Mutating an antibody Fv against the phosphocarrier protein HPr

The surface this antibody covers on bacterial phosphocarrier protein HPr is made of helices and their neighboring loops. It combines a hydrophobic patch of leucine, methionine and alanine with a histidine and several charged side chains.

Target sequence: MPTHKAVVTASVGLHARPAAVFVRAVTDTGLPVTIAKAGISGVDARSLLQVMAADFHHGCEVELGVNETALNGPASHQEAREALKDLAGLLESQGAP

Starting antibody: VH: QVQLQESGPGLVKPSETLSLTCTVSGFSISDDLWHWVRQAPGKGLEWLGVIVYSGEARYNTPFTSRLTISVDTSKNQFSLKLSSVTAADTAVYYCARTSFDDSDHWGQGTLVTVSS VL: EIVLTQSPDFQSVTPKEKVTITCRASQSVSDFLHWYQQKPDQSPKLLIKHADELESGIPSRFSGSGSGTDFTLTINSLEAEDAATYYCQQFKGAKYTFGQGTKLEIK

Predicted structure:
Amino acid sequence: MPTHKAVVTASVGLHARPAAVFVRAVTDTGLPVTIAKAGISGVDARSLLQVMAADFHHGCEVELGVNETALNGPASHQEAREALKDLAGLLESQGAP
Amino acid sequence: QVQLQESGPGLVKPSETLSLTCTVSGFSISDDLWHWVRQAPGKGLEWLGVIVYSGEARYNTPFTSRLTISVDTSKNQFSLKLSSVTAADTAVYYCARTSFDDSDHWGQGTLVTVSS
Amino acid sequence: EIVLTQSPDFQSVTPKEKVTITCRASQSVSDFLHWYQQKPDQSPKLLIKHADELESGIPSRFSGSGSGTDFTLTINSLEAEDAATYYCQQFKGAKYTFGQGTKLEIK
């Protein structure tokens, strides 16, 4: 199962505009991406309201994932790994002044 | 300039459906959080629910069986339907925007009276 | 369900005095709490966001503090125009709850 760790760097956490930007990027991948933190099962990263409800605050370490059942063969696994890396980069770029 | 304006019937009969529309100007509904809030005469504010441009909504728990919020991005409007109303649903109804830049905007409110 | 309990429900206050209003949440809301002001026949107005961030255009005599379950709104030198009802509002979990309100009147 492809996963990638990231840190939420937006000062407000994954709320408001940072959350909307992230969820839109997830939707653009076309993949059923999940986002999780300690104590929370992965939530659907395509849902703005679920992402904000999970309260991913500034400095929170998260794990992005794509469920194996959504993937078909080695090429789709590689596509998922690359998409997750790009999404992690987005999360880590939101803290820059 | 940004404006939110509530519209709909000011009088609704008991057991019928209360239906309101918020018309948004100066913004696109394609972003932000869009709320319905009500205030019974002489009472406090009561949050009803929120919707985002995708049509995904969340409702205050007591209303989950009676309340539907919907959005029409082509008309830049969002709407409320509250079924099976009683006199307890008489209130001023506000639509509101919570900006992702943390500003907010409120309509001026519309009184809906539930009476025979 | 998160319940917000404000204290006091009502307070009659003298101009230029310091006013403190509290909001207690039934469970932690971190700093996901706003303060609103509502004058008679007006829509609510955002004063303080995220417990302690003053909204643009709001006078500096208003301040907020707290995190978790206990929050405070302070008016350091009350003015006559501050006569209003004040609400705390939590937004944790993208479900929103208002406190019952605190009405301030000027003596």

Every structure here is a model, and the effect of each mutation on binding is computed rather than measured. Antibody residues carry HC or LC for the heavy or light chain, while unprefixed residues belong to HPr. Numbering runs sequentially along each chain, not by an antibody scheme. Each mutant is built on the best design so far, called the template.

1. HC L33F enlarges a CDR-H1 leucine that rests on M52, and HC F100L shrinks a CDR-H3 phenylalanine lying against A16, R17, A20 and L48. The mutant is predicted to engage HPr far more strongly than the starting design, and it becomes the template. HC F33 reaches A16, L48 and L49 as well as M52, while HC L100 gives up only L48. The new ring probably fills the hydrophobic patch better, though the credit cannot be divided between the mutations.

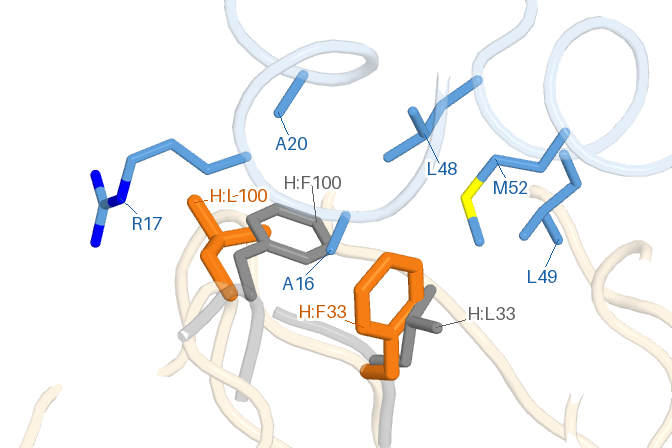
HC L33F and HC F100L with A16, R17, A20, L48, L49 and M52, showing old side chains in gray, new ones in orange and HPr residues in blue. These views use one predicted model apiece and draw its polar contacts as dashes; the text follows the consensus of the predictions, so the two can differ.

2. HC V52I lengthens a CDR-H2 valine touching L49, and LC G93K replaces a CDR-L3 glycine that grazes M52 and A53. Here the prediction is that the mutant binds worse, so the template stays. HC I52 shifts to L48 and LC K93 meets A53, but HC F33 loses A16, LC F32 loses V12 and LC A94 loses M52. The added bulk may nudge the partners out of register.

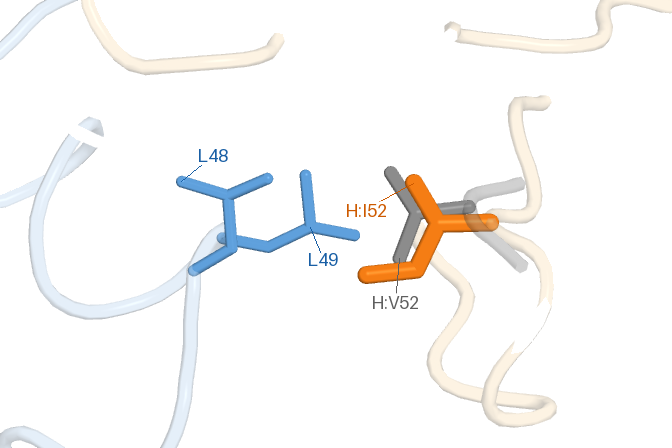
HC V52I beside L48 and L49.

3. HC V52N makes the valine on L49 polar, while LC H50I replaces a CDR-L2 histidine in faint contact with V12. In simulations, the mutant is predicted to bind far less favorably than the template and is dropped. No reliable bound arrangement emerges, so new contacts cannot be read. An amide is plausibly a poor partner for leucine, which offers it no side-chain hydrogen bond.

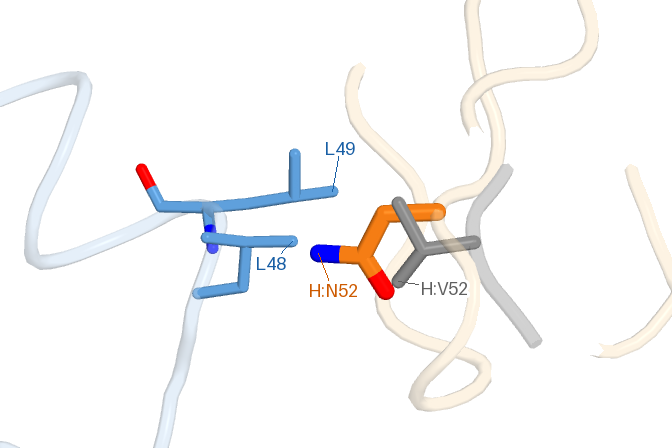
HC V52N overlaid on the template's pose, with L48 and L49.

4. HC D31K reverses the charge of a CDR-H1 aspartate salt-bridged to R24, and HC L100F restores the ring beside A16, R17 and A20. This mutant is expected to engage HPr far less strongly than the template, and its placement is uncertain. Repulsion between lysine and R24 is a likely cost, and the restored ring may add to it.

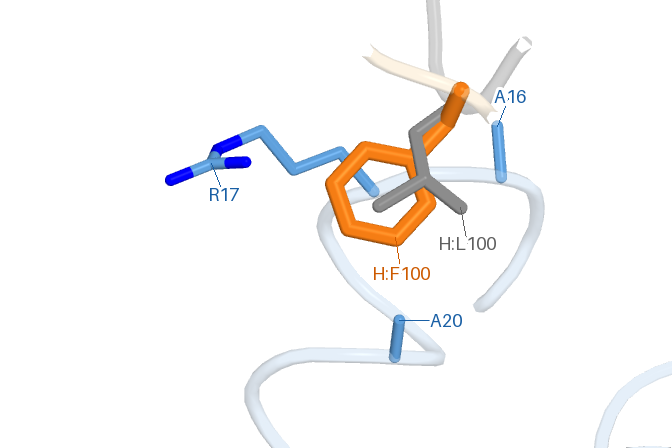
HC L100F beside A16, R17 and A20.

5. HC F33Y adds a hydroxyl to the ring among A16, L48, L49 and M52, and HC R58K shortens a CDR-H2 arginine leaning on L49. The computed verdict is much worse binding, with no dependable model of the complex. Burying a hydroxyl among nonpolar groups could be costly, as could losing the arginine's reach.

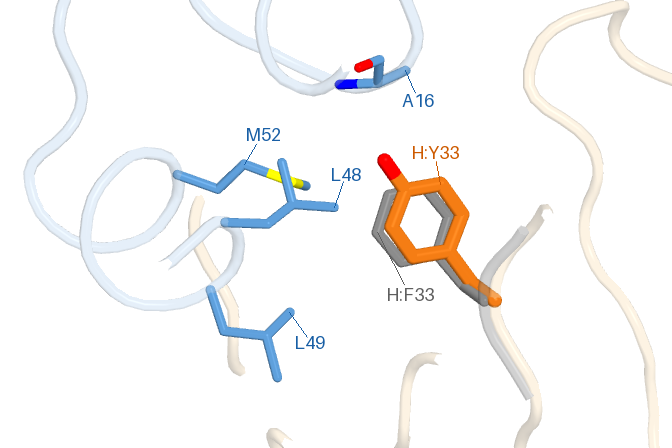
HC F33Y overlaid on the template's pose, with A16, L48, L49 and M52.

6. In CDR-H3, HC D101E extends the aspartate paired with R17, and HC D102Y replaces a neighbor that has no lasting contact with HPr. The simulated mutant is expected to bind far less favorably than the template and finds no convincing position. Glutamate keeps the charge, so perhaps the salt bridge needs the shorter side chain, or the tyrosine disturbs the loop.

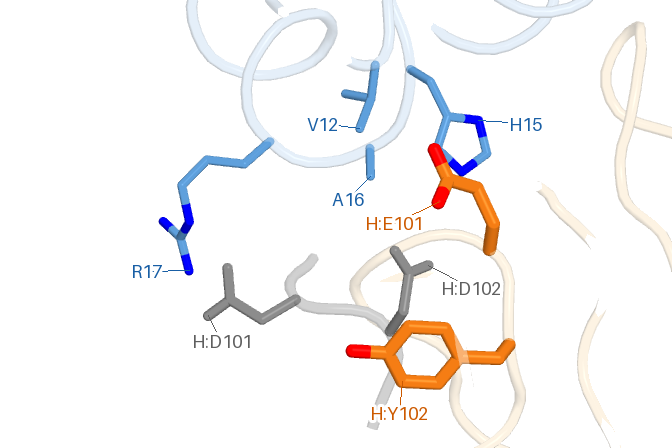
HC D101E and HC D102Y overlaid on the template's pose, with V12, H15, A16 and R17.

7. LC F32E puts an acid in place of the CDR-L1 ring covering V12 and H15, and LC G93N adds an amide where glycine skims M52 and A53. Predicted engagement is far weaker than the template's, and the geometry is unresolved. A carboxylate probably substitutes poorly for a flat, nonpolar face against valine and histidine.

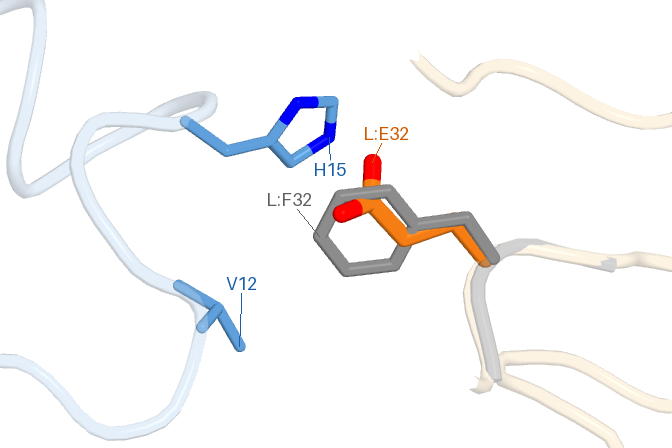
LC F32E overlaid on the template's pose, with V12 and H15.

8. HC R58A trims the arginine on L49, and LC F32N exchanges the ring on V12 and H15 for a small amide. The upshot is far worse predicted binding, without a trustworthy structure. Both mutations remove packing surface, and either could be responsible.

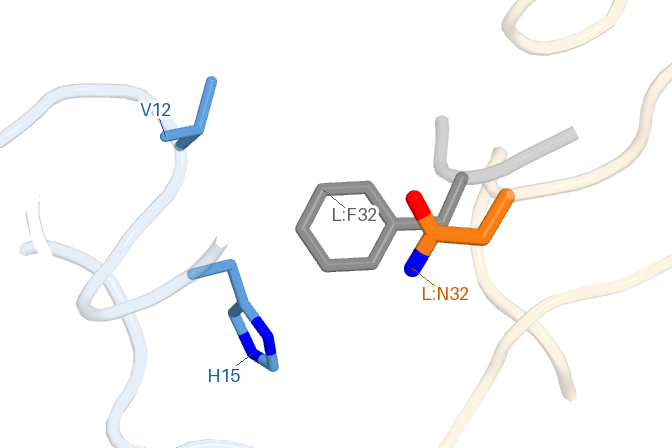
LC F32N beside V12 and H15.

9. HC L100F again enlarges the leucine on A16, R17 and A20, now with LC A94W at a CDR-L3 alanine touching M52. In the modelled complex, binding is far less favorable than with the template, and the contacts cannot be assigned. Crowding is a reasonable guess: HC F100 fits the starting design, but here it shares the interface with new rings at HC 33 and LC 94.

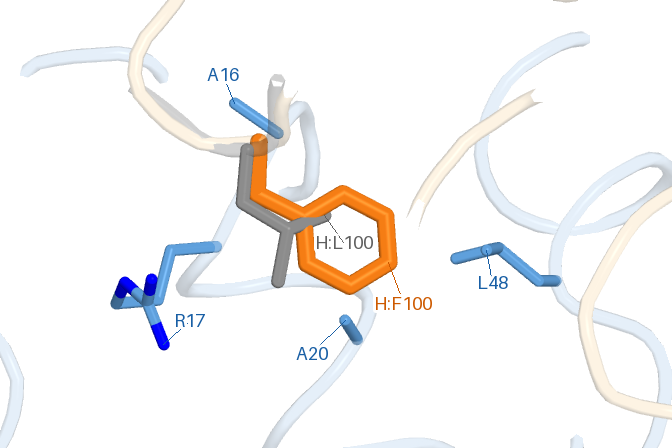
HC L100F beside A16, R17, A20 and L48.

10. HC F33W widens the ring on A16, L48, L49 and M52, while LC F32I replaces the ring on V12 and H15 with a branched chain. The mutant is predicted to engage HPr far less strongly than the template, with no clear docking. Both sites stay hydrophobic, which suggests that shape matters too.

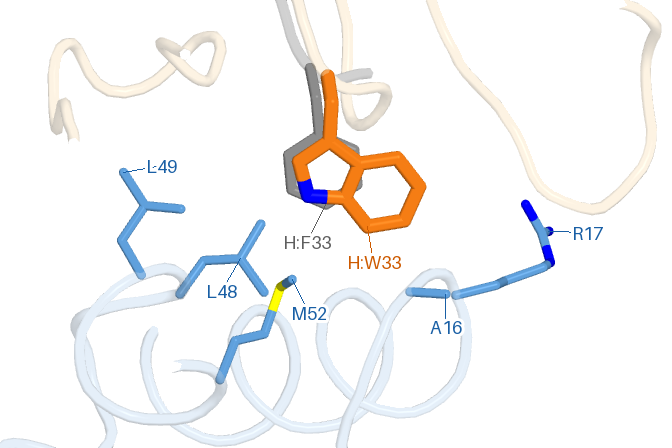
HC F33W among A16, R17, L48, L49 and M52.

11. HC R58A cuts back the arginine on L49, this time with HC D102N, which neutralizes an aspartate lacking a steady HPr partner. The calculation comes out at much worse binding. HC A58 only brushes L49, and HC N102 remains unengaged. HC F33 loses A16 and L49, and LC A94 trades M52 for L49, so one or both original residues may help seat the antibody on the hydrophobic patch.

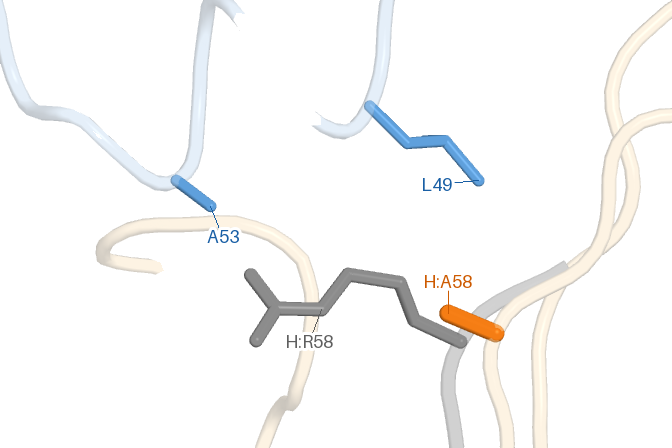
HC R58A near L49 and A53.

12. HC D101Y replaces the aspartate bridging to R17, and LC A94G removes the methyl group against M52. In simulations, this mutant is predicted to bind far less favorably than the template, and its orientation is undetermined. Tyrosine cannot form the salt bridge, and glycine may loosen CDR-L3.

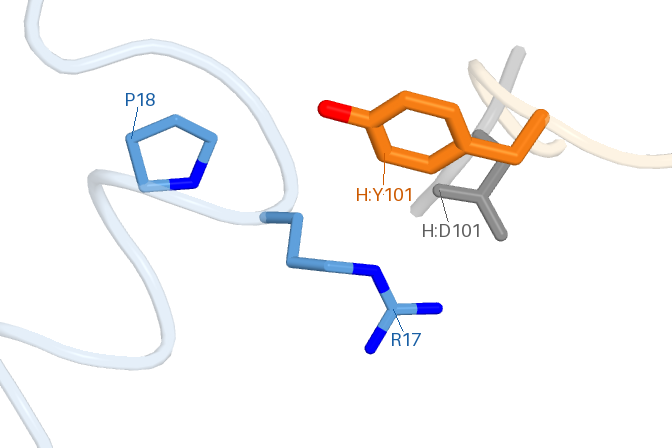
HC D101Y overlaid on the template's pose, with R17 and P18.

13. HC V52W greatly enlarges the valine on L49, and LC F91R puts a positive charge where a CDR-L3 ring meets H15. Expected engagement is far weaker than the template's, with no credible bound structure. Tryptophan may not fit the valine's space, and arginine may be costly to bury against histidine.

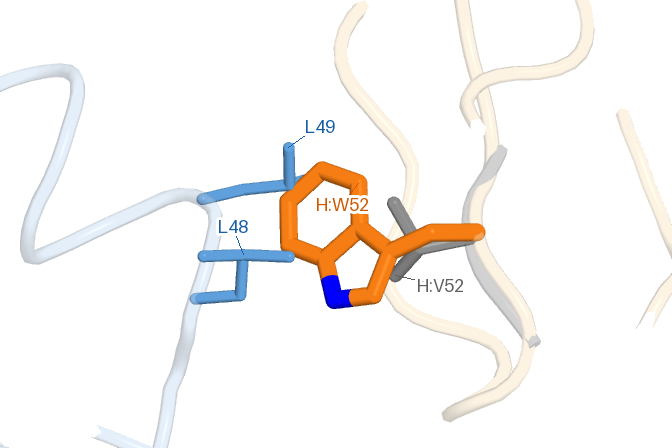
HC V52W overlaid on the template's pose, with L48 and L49.

14. HC D101Y again removes the acid facing R17, while LC K92E reverses a CDR-L3 lysine salt-bridged to D55. The result is far worse computed binding and no settled complex, so mutant 1 remains the template. Neither ion pair can survive these mutations, and the new glutamate probably repels D55.

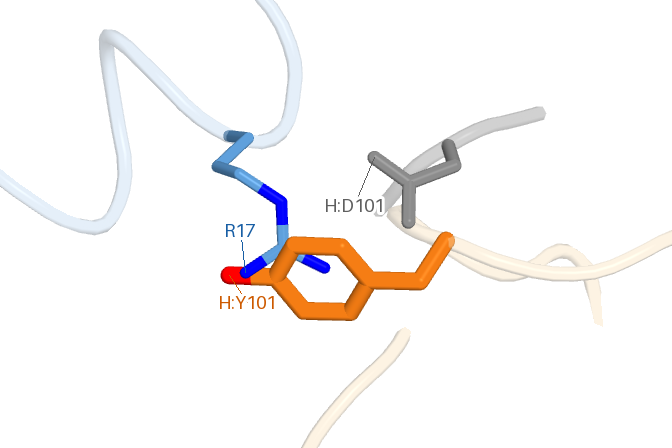
HC D101Y overlaid on the template's pose, with R17.

15. LC F91W enlarges the ring on H15, and LC G93K gives a long side chain to the glycine near M52 and A53. In simulations, the mutant is predicted to bind more favorably than the template, and both mutations are carried forward. LC W91 keeps H15 and adds M52, and LC K93 lies along A53 and D55, although HC R58 leaves L49. Broader packing and a positive charge near D55 may both help. Since LC G93K also appears in mutant 2, it does not ensure a gain.

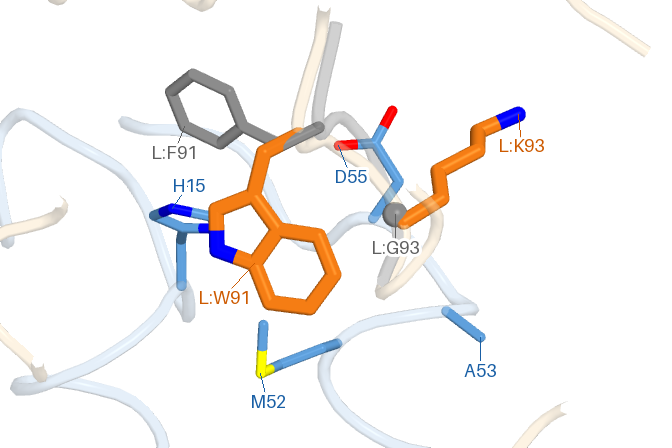
LC F91W and LC G93K with H15, M52, A53 and D55.

16. HC V52T swaps a methyl for a hydroxyl on the valine touching L49, and LC K93G removes the lysine along A53 and D55. The mutant is predicted to engage HPr less strongly than the new template, which is kept. HC T52 still touches L49, while LC G93 only grazes M52 and A53. The cost could come from the lost lysine contacts, the polarity beside L49, or both.

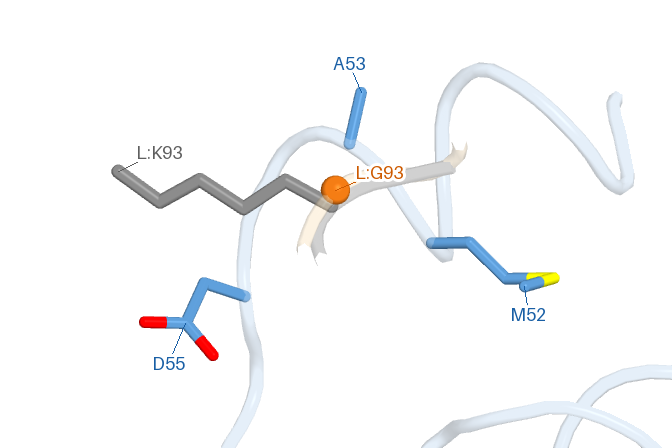
LC K93G near M52, A53 and D55.

The best design is mutant 15, which carries HC L33F, HC F100L, LC F91W and LC G93K. It is predicted to bind far better than the start, and its interface is modelled with moderate confidence.

Final antibody: VH: QVQLQESGPGLVKPSETLSLTCTVSGFSISDDFWHWVRQAPGKGLEWLGVIVYSGEARYNTPFTSRLTISVDTSKNQFSLKLSSVTAADTAVYYCARTSLDDSDHWGQGTLVTVSS VL: EIVLTQSPDFQSVTPKEKVTITCRASQSVSDFLHWYQQKPDQSPKLLIKHADELESGIPSRFSGSGSGTDFTLTINSLEAEDAATYYCQQWKKAKYTFGQGTKLEIK

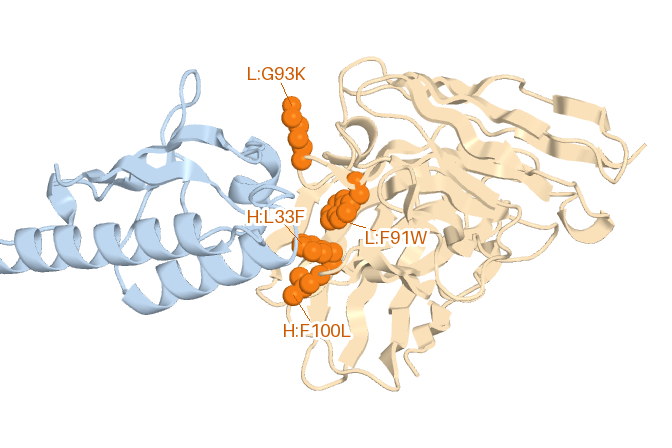
The final complex, with HPr in pale blue, the antibody in pale orange and side chains that differ from the start as orange spheres.

Because the mutations come in pairs, the preferences at single positions are inferences. At the center, the predictions favor closely fitted hydrophobic side chains: phenylalanine at HC 33 against A16, L48, L49 and M52, valine at HC 52 on L49, leucine at HC 100 along A16, R17 and A20, and alanine at LC 94 on M52. They also favor aromatic rings in the light chain, with LC F32 on V12 and LC W91 spanning H15 and M52.

Around that core, they favor complementary charges: HC D31 for R24, HC D101 for R17, and LC K92 and LC K93 near D55. The final model also has hydrogen bonds from HC E56 to S47 and the L48 backbone, and from HC D102 to H15. HC R58 is worth keeping despite its lost contact, since every mutant replacing it fares far worse. The predictions argue against removing or reversing the paired charges, putting polar groups into the hydrophobic contacts, and adding bulk beyond the final residues at HC 33, HC 52, HC 100 or LC 94.